Biochemist: The target is a bacterial nucleotidyl transferase of the AbiEii/AbiGii toxin family, or possibly one domain of it. The binder is an 80-residue minibinder.

Target sequence: MERILQLLNEMETQGLILRYAIGGGMAVVFYAPPIMTNDLDIYTLLPPTNSPIIVLTPLYQFLITHGGQPKGEYVEVDGLPVQFVVAYNELVEEAIWQAREITFGTTKTRVPTAEHLIAIKLQAGRDKDLWHVKLLLEHATIDEELLNRILKRHGLMERWEAFLSAGGR

Starting binder: RLRRRRIIIVDDDDDVDFYFGDDGIRLVAVLRGDDDPDALRFIFENPGGKRLVVEVPDASALDEALDEIEDLIDDFFDDQ

The predicted pose of the binder on its target:
Amino acid sequence: MERILQLLNEMETQGLILRYAIGGGMAVVFYAPPIMTNDLDIYTLLPPTNSPIIVLTPLYQFLITHGGQPKGEYVEVDGLPVQFVVAYNELVEEAIWQAREITFGTTKTRVPTAEHLIAIKLQAGRDKDLWHVKLLLEHATIDEELLNRILKRHGLMERWEAFLSAGGR
Amino acid sequence: RLRRRRIIIVDDDDDVDFYFGDDGIRLVAVLRGDDDPDALRFIFENPGGKRLVVEVPDASALDEALDEIEDLIDDFFDDQ
Repeated sequence: MERILQLLNEMETQGLILRYAIGGGMAVVFYAPPIMTNDLDIYTLLPPTNSPIIVLTPLYQFLITHGGQPKGEYVEVDGLPVQFVVAYNELVEEAIWQAREITFGTTKTRVPTAEHLIAIKLQAGRDKDLWHVKLLLEHATIDEELLNRILKRHGLMERWEAFLSAGGR
Repeated sequence: RLRRRRIIIVDDDDDVDFYFGDDGIRLVAVLRGDDDPDALRFIFENPGGKRLVVEVPDASALDEALDEIEDLIDDFFDDQ
């Protein structure tokens, strides 16, 4: 994993990516007991464009040029499938900008706060996402005041209340 | 010559026709995002394994994006 993070950092340096943070199930592993996760999702801010489409080829080609192997819809680097998740709303953008800087081995990287991960997964609302919310609430130290501000700012208080009343904790 | 590809987008009951040259380019995948259900991602590949990965962040605007995607296919794969 460390080599992949070094490649992502170089992509930021070259301007291929504006900013990234580790996302998906792998981000949860930084806060909770290890879960089975087979891939690396990268929350990705791209330089702005006027086009109705986003061309992701340069990102995946960068990985391929550095030893990545195309496998179906992914590029696999050192046995780990990598996927770029383009920031699709203000919540994900905020999570990337306010992500925690951490060190993995000797490599600097970013992981969203546990509070942003809860909000993102609550918004997505799939069964696996709500399971991740349960893990984060059980094992991470949650700043409840911060979480409530994030949920209010992004219109998620009704989903949060529904999650709690369904026995989500 | 152009080849018509009809793709059924699951969950919308819509299909989409792509028109691109007859030079072995194929559509590898059409993906609806796990985290963003409004986005569609398209992967095209030529016989040499060169891949074009394009995302339409709002599938409701796919018709507006089709001409640009088709132009991009032609431009990207013409340089081989």

What does the site look like?

Structural biologist: The target offers an exposed strand, I53 to V55, leading into a helix bearing L56, T57 and Y60. The binder's fifth strand pairs with this stretch, while a binder loop approaches the target's Y88, R126 and K128. All structures and binding effects here come from prediction, not laboratory measurement.

Biochemist: The first variant of the binder is R51->V/E55->D/V56->S. How does it fare?

Structural biologist: It ranks far worse than the start, and the model cannot place it reliably. Originally, binder R51 lay against the target's P70 and hydrogen-bonded to its G72 backbone, E55 paired with target I54, and V56 only grazed the target. Aspartate and serine favor strands less than the residues they replace, so the pairing strand may suffer.

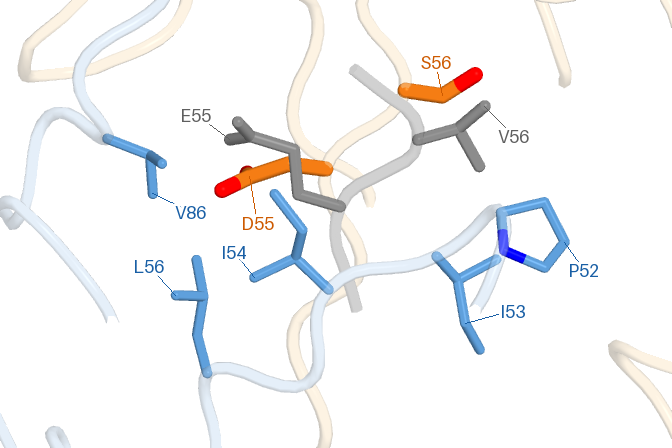
E55->D and V56->S are overlaid on the earlier pose near target P52, I53 and I54, with old side chains gray, new ones orange and target residues blue. Each close-up shows one of several predicted models, with close polar atoms joined by dashes; a bond that most other predictions lack is treated as absent in the text.

Biochemist: What about D35->E/D36->N?

Structural biologist: This is predicted to improve binding, and it becomes the working design. Binder residue 35 gives up a salt bridge with target R126, but the longer glutamate reaches target Y43 for packing and a hydrogen bond, despite the target's acidic D41 and D129 nearby. Binder N36 rests on target Y88 as the aspartate did, without the charge. Either mutation could be responsible.

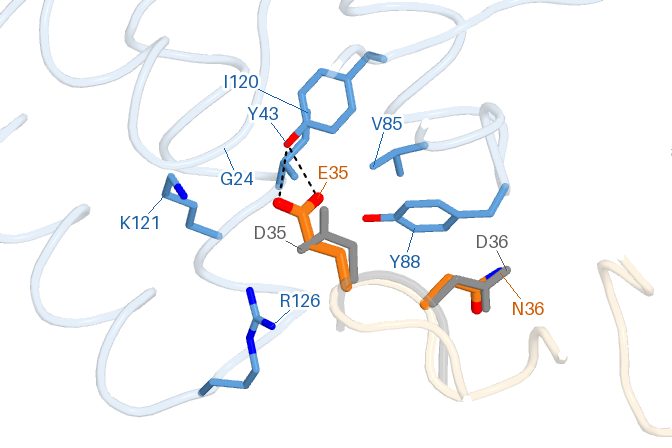
D35->E and D36->N are shown with target Y43, Y88 and R126.

Biochemist: And V54->D/E64->M/E68->D?

Structural biologist: Predicted affinity is much lower, with no trustworthy pose. In the working design, binder V54 and E68 both touch target I53, E68 hydrogen-bonds to target S51, and E64 skims target P52. A charge replacing valine against that greasy isoleucine is a plausible cause.

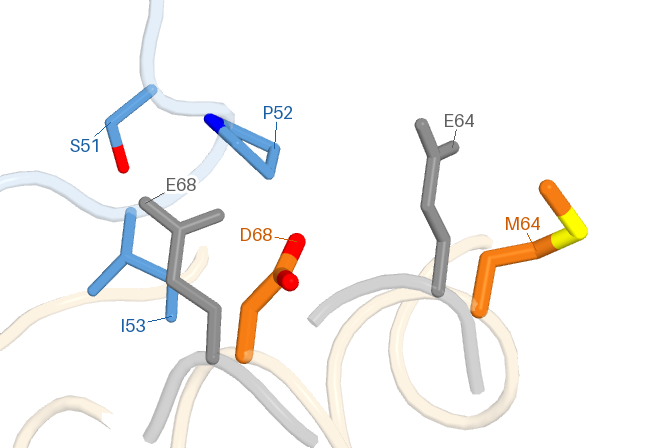
E68->D and E64->M appear beside target S51, P52 and I53.

Biochemist: What happens with E68->D/F76->D?

Structural biologist: The pair is predicted to be neutral, so the working design stands. Binder D68 keeps the hydrogen bond to target S51 and packs against target P52 and I53. Binder residue 76 loses its contact with target T57 at no apparent cost. That points to V54->D or E64->M as the trouble in the previous variant.

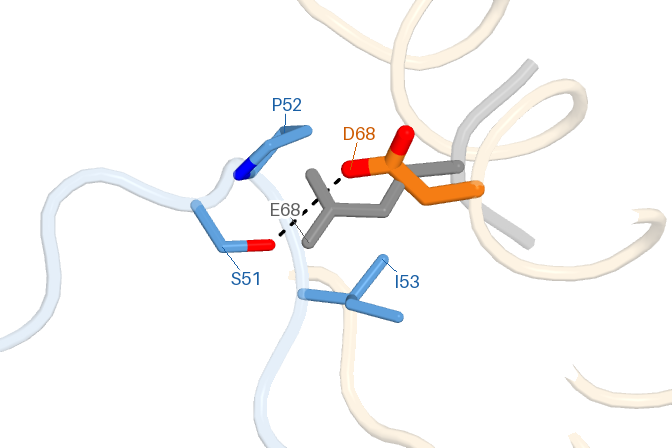
E68->D is shown with target S51, P52 and I53.

Biochemist: How about R51->N/E68->Q?

Structural biologist: That variant is expected to be a weaker binder. Binder Q68 still bonds to target S51, though its packing shifts from target I53 to P52. Binder N51 no longer reaches target P70 or G72. I suspect the lost reach of arginine, but the two mutations are not separated.

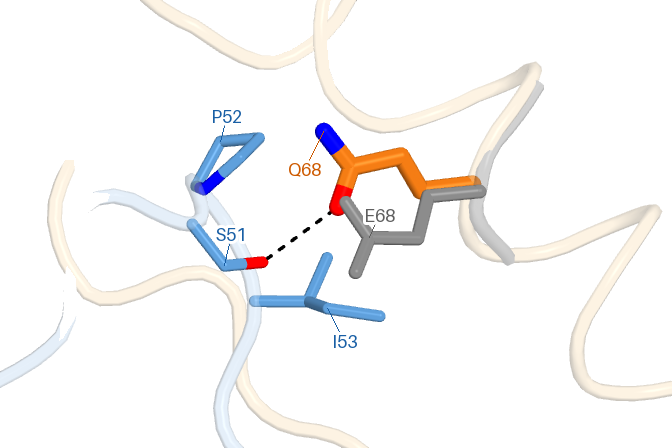
E68->Q is drawn next to target S51, P52 and I53.

Biochemist: What does E35->K/F76->L do?

Structural biologist: It is predicted to impair binding. Binder K35 gains a salt bridge with target D41, but leaves target Y43 and sits near the target's positive K128. Binder L76 loses touch with target T57. Aspartate at 76 lost that contact too and was tolerated, so the lysine is the likelier culprit.

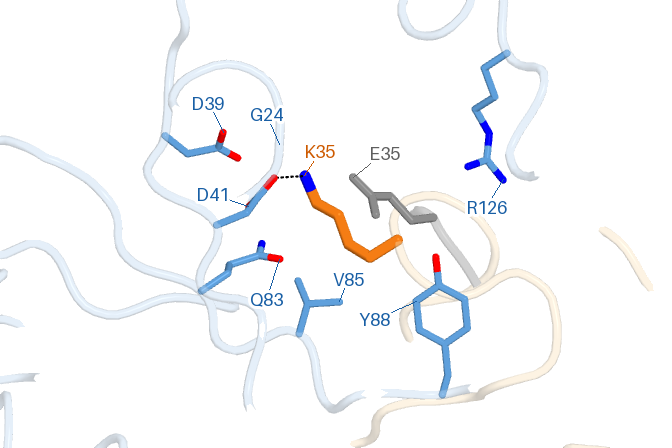
E35->K is shown among target D41, V85, Y88 and R126.

Biochemist: And R51->G/F76->L?

Structural biologist: It ranks worse than the working design. Glycine has no side chain to cover target P70 or bond to the target's G72 backbone, and binder L76 again misses target T57. Every replacement of binder R51 so far has accompanied a drop, which suggests its long reach matters, although it never changes alone.

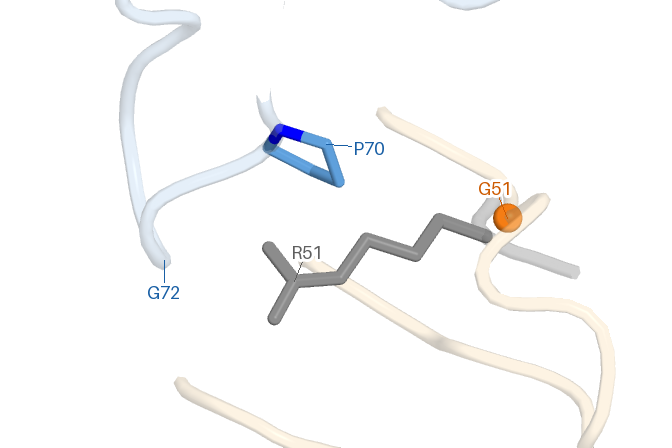
R51->G is shown with target P70 and G72.

Biochemist: Where does L31->H/E35->L/V56->K land?

Structural biologist: Predicted affinity is about unchanged, and nothing is carried forward. Binder H31 leans on target E73 as leucine did, and residue 56 stays peripheral. Binder L35 cannot hydrogen-bond to target Y43, but packs against it and target V85. Hydrophobic contact and relief from the nearby acids may compensate.

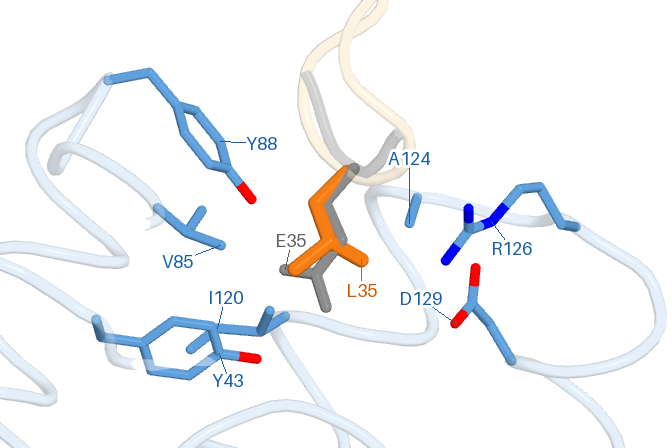
E35->L appears with target Y43, V85 and Y88.

Biochemist: What about N36->L/V54->P?

Structural biologist: These are predicted to be strongly deleterious, and no dependable pose emerges. Binder N36 had rested on target Y88, and V54 on target I53. Proline lacks a backbone NH and distorts strands, so it probably disrupts the stretch where binder V53 and E55 pair with the target.

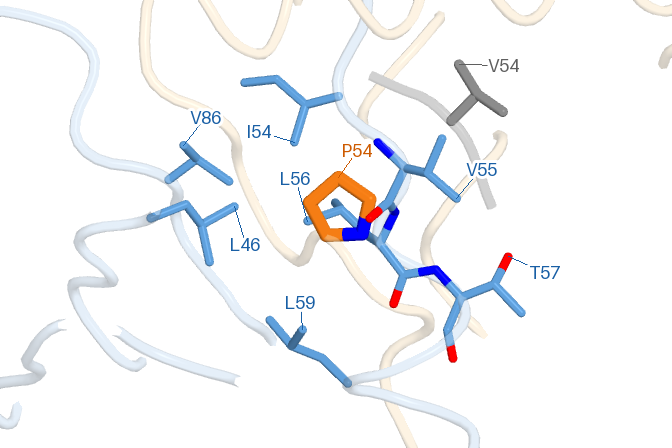
V54->P is overlaid on the earlier pose near target I54, V55, L56 and T57.

Biochemist: And E35->I/R41->L?

Structural biologist: It ranks about level, so the working design stays. Binder I35 packs against target V85 and Y88 instead of bonding to Y43. Binder R41, in the fourth strand, had touched target L56 and hydrogen-bonded to target Y60 and the F84 backbone, whereas leucine makes only glancing contact. Either those bonds are dispensable here or the isoleucine offsets their loss.

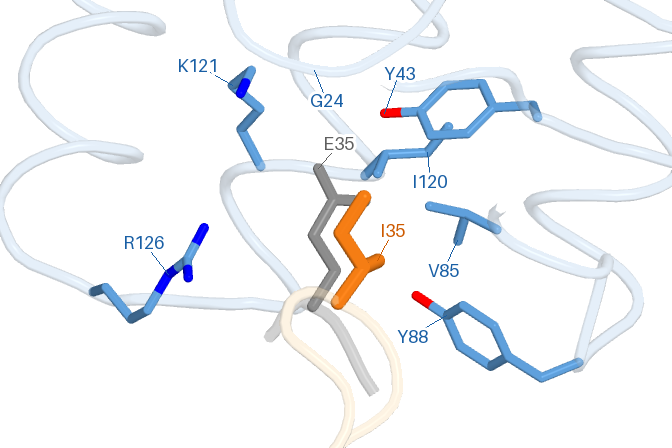
E35->I is shown with target Y43, V85 and Y88.

Biochemist: What comes of A39->R/P57->L?

Structural biologist: This variant is expected to be a stronger binder and becomes the working design. Both positions lie in binder loops. A39 had no lasting contact, while arginine reaches the target's A87 backbone and lies against its Y88. P57 only packed on target I54. Leucine covers target P52, I53 and I54 and, having the NH that proline lacks, can add backbone pairing with P52. Both plausibly contribute.

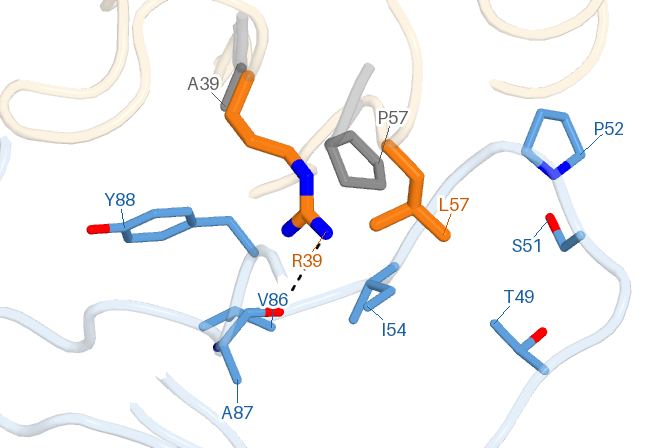
P57->L and A39->R are shown with target P52, I54, A87 and Y88.

Biochemist: From there, how does N36->V/R39->L do?

Structural biologist: Predicted affinity is lower. Binder V36 still touches target Y88, but L39 loses both that contact and the hydrogen bond to target A87. Binder E35 also lets go of Y88. The arginine may help hold this whole loop against the tyrosine.

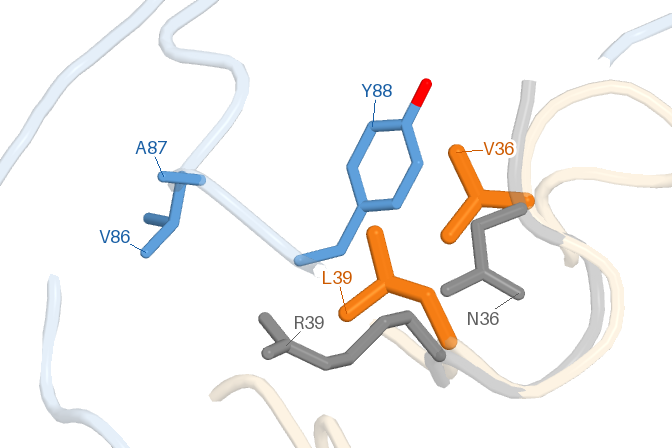
R39->L and N36->V appear beside target V86, A87 and Y88.

Biochemist: And R41->M/L57->F?

Structural biologist: The combination is predicted to be deleterious. Binder M41 cannot make arginine's hydrogen bonds. Binder F57 keeps the pairing with target P52 but trades target I53 for T49, and binder V53 loses its backbone pairing with target T57. Since leucine at 41 was tolerated earlier, the bulky ring may be nudging the strand, though methionine is not cleared.

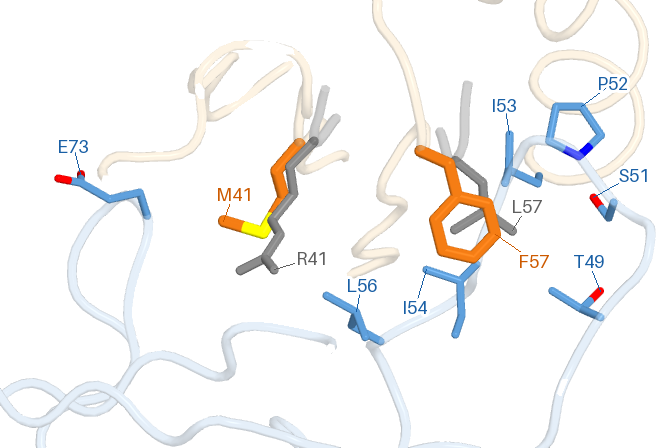
L57->F and R41->M are shown with target T49, P52, I54, L56 and E73.

Biochemist: What about N36->K/R39->L/R41->F?

Structural biologist: It ranks far worse. Binder K36 and L39 both touch target Y88, and F41 touches target L56, yet the hydrogen bonds from both arginines are gone. Binder E35 again leaves Y88, and V53 loses its pairing with target T57. Packing alone seems a poor substitute for these polar links together.

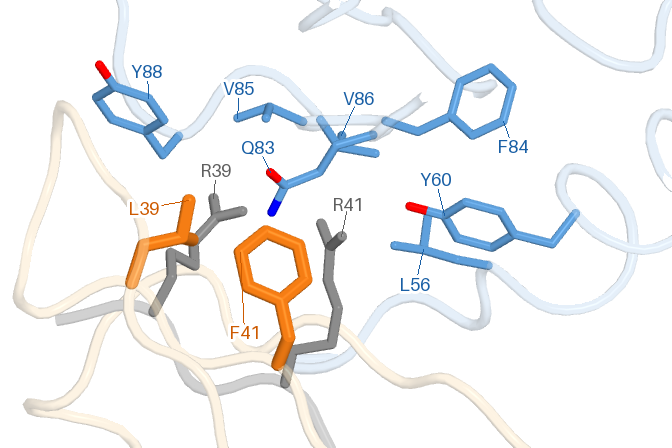
R41->F and R39->L are drawn with target L56, Y60, F84 and Y88.

Biochemist: And G21->D/D34->E/E55->L?

Structural biologist: This is predicted to be beneficial, and all three are kept. Binder residue 21 makes no steady contact before or after. In the working design, binder D34 had only a backbone hydrogen bond to target R126, while the longer glutamate forms salt bridges with target R126 and K128. Binder L55 retains the pairing with target I54 and contact with V86, and also packs against target L56, hydrophobic surroundings that should suit leucine better than glutamate. The credit cannot be divided.

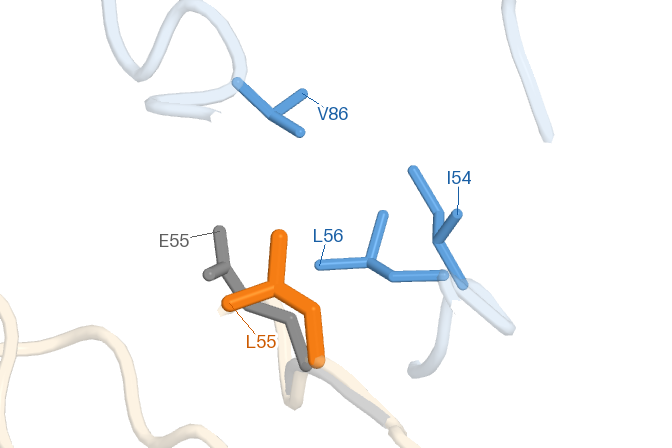
E55->L is shown with target I54, L56 and V86.

Biochemist: Which design is best overall?

Structural biologist: That last variant, carrying G21->D/D34->E/D35->E/D36->N/A39->R/E55->L/P57->L. It ranks far better than the start, and its interface is predicted with confidence.

Final binder: RLRRRRIIIVDDDDDVDFYFDDDGIRLVAVLRGEENPDRLRFIFENPGGKRLVVLVLDASALDEALDEIEDLIDDFFDDQ

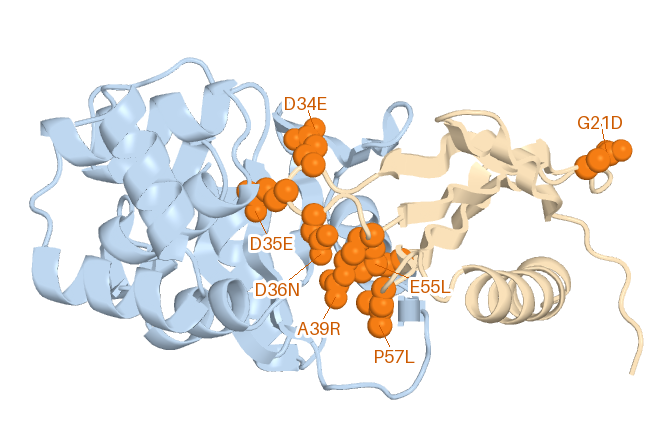
The final complex shows the target in pale blue and the binder in pale orange, with side chains that differ from the start as orange spheres.

Biochemist: So what does this target want from a binder?

Structural biologist: The predictions favor an intact binder strand paired with the target from P52 to T57, carrying compact hydrophobic side chains: valines at binder 53 and 54, leucines at 55 and 57. They favor long polar side chains around it, with binder R51 reaching target G72, R39 bonding to the backbone beside target Y88, and E34 meeting target R126 and K128. Binder R41 bonds to target Y60 and Q83, though its importance is less certain. Binder position 35 accepts glutamate or an aliphatic residue, and 31, 68 and 76 tolerate some change.

The predictions disfavor variants with aspartate or proline at binder 54, a short residue at 51, lysine at 35, leucine at 39 or phenylalanine at 57. Because the mutations always come in groups, each of these preferences remains an inference.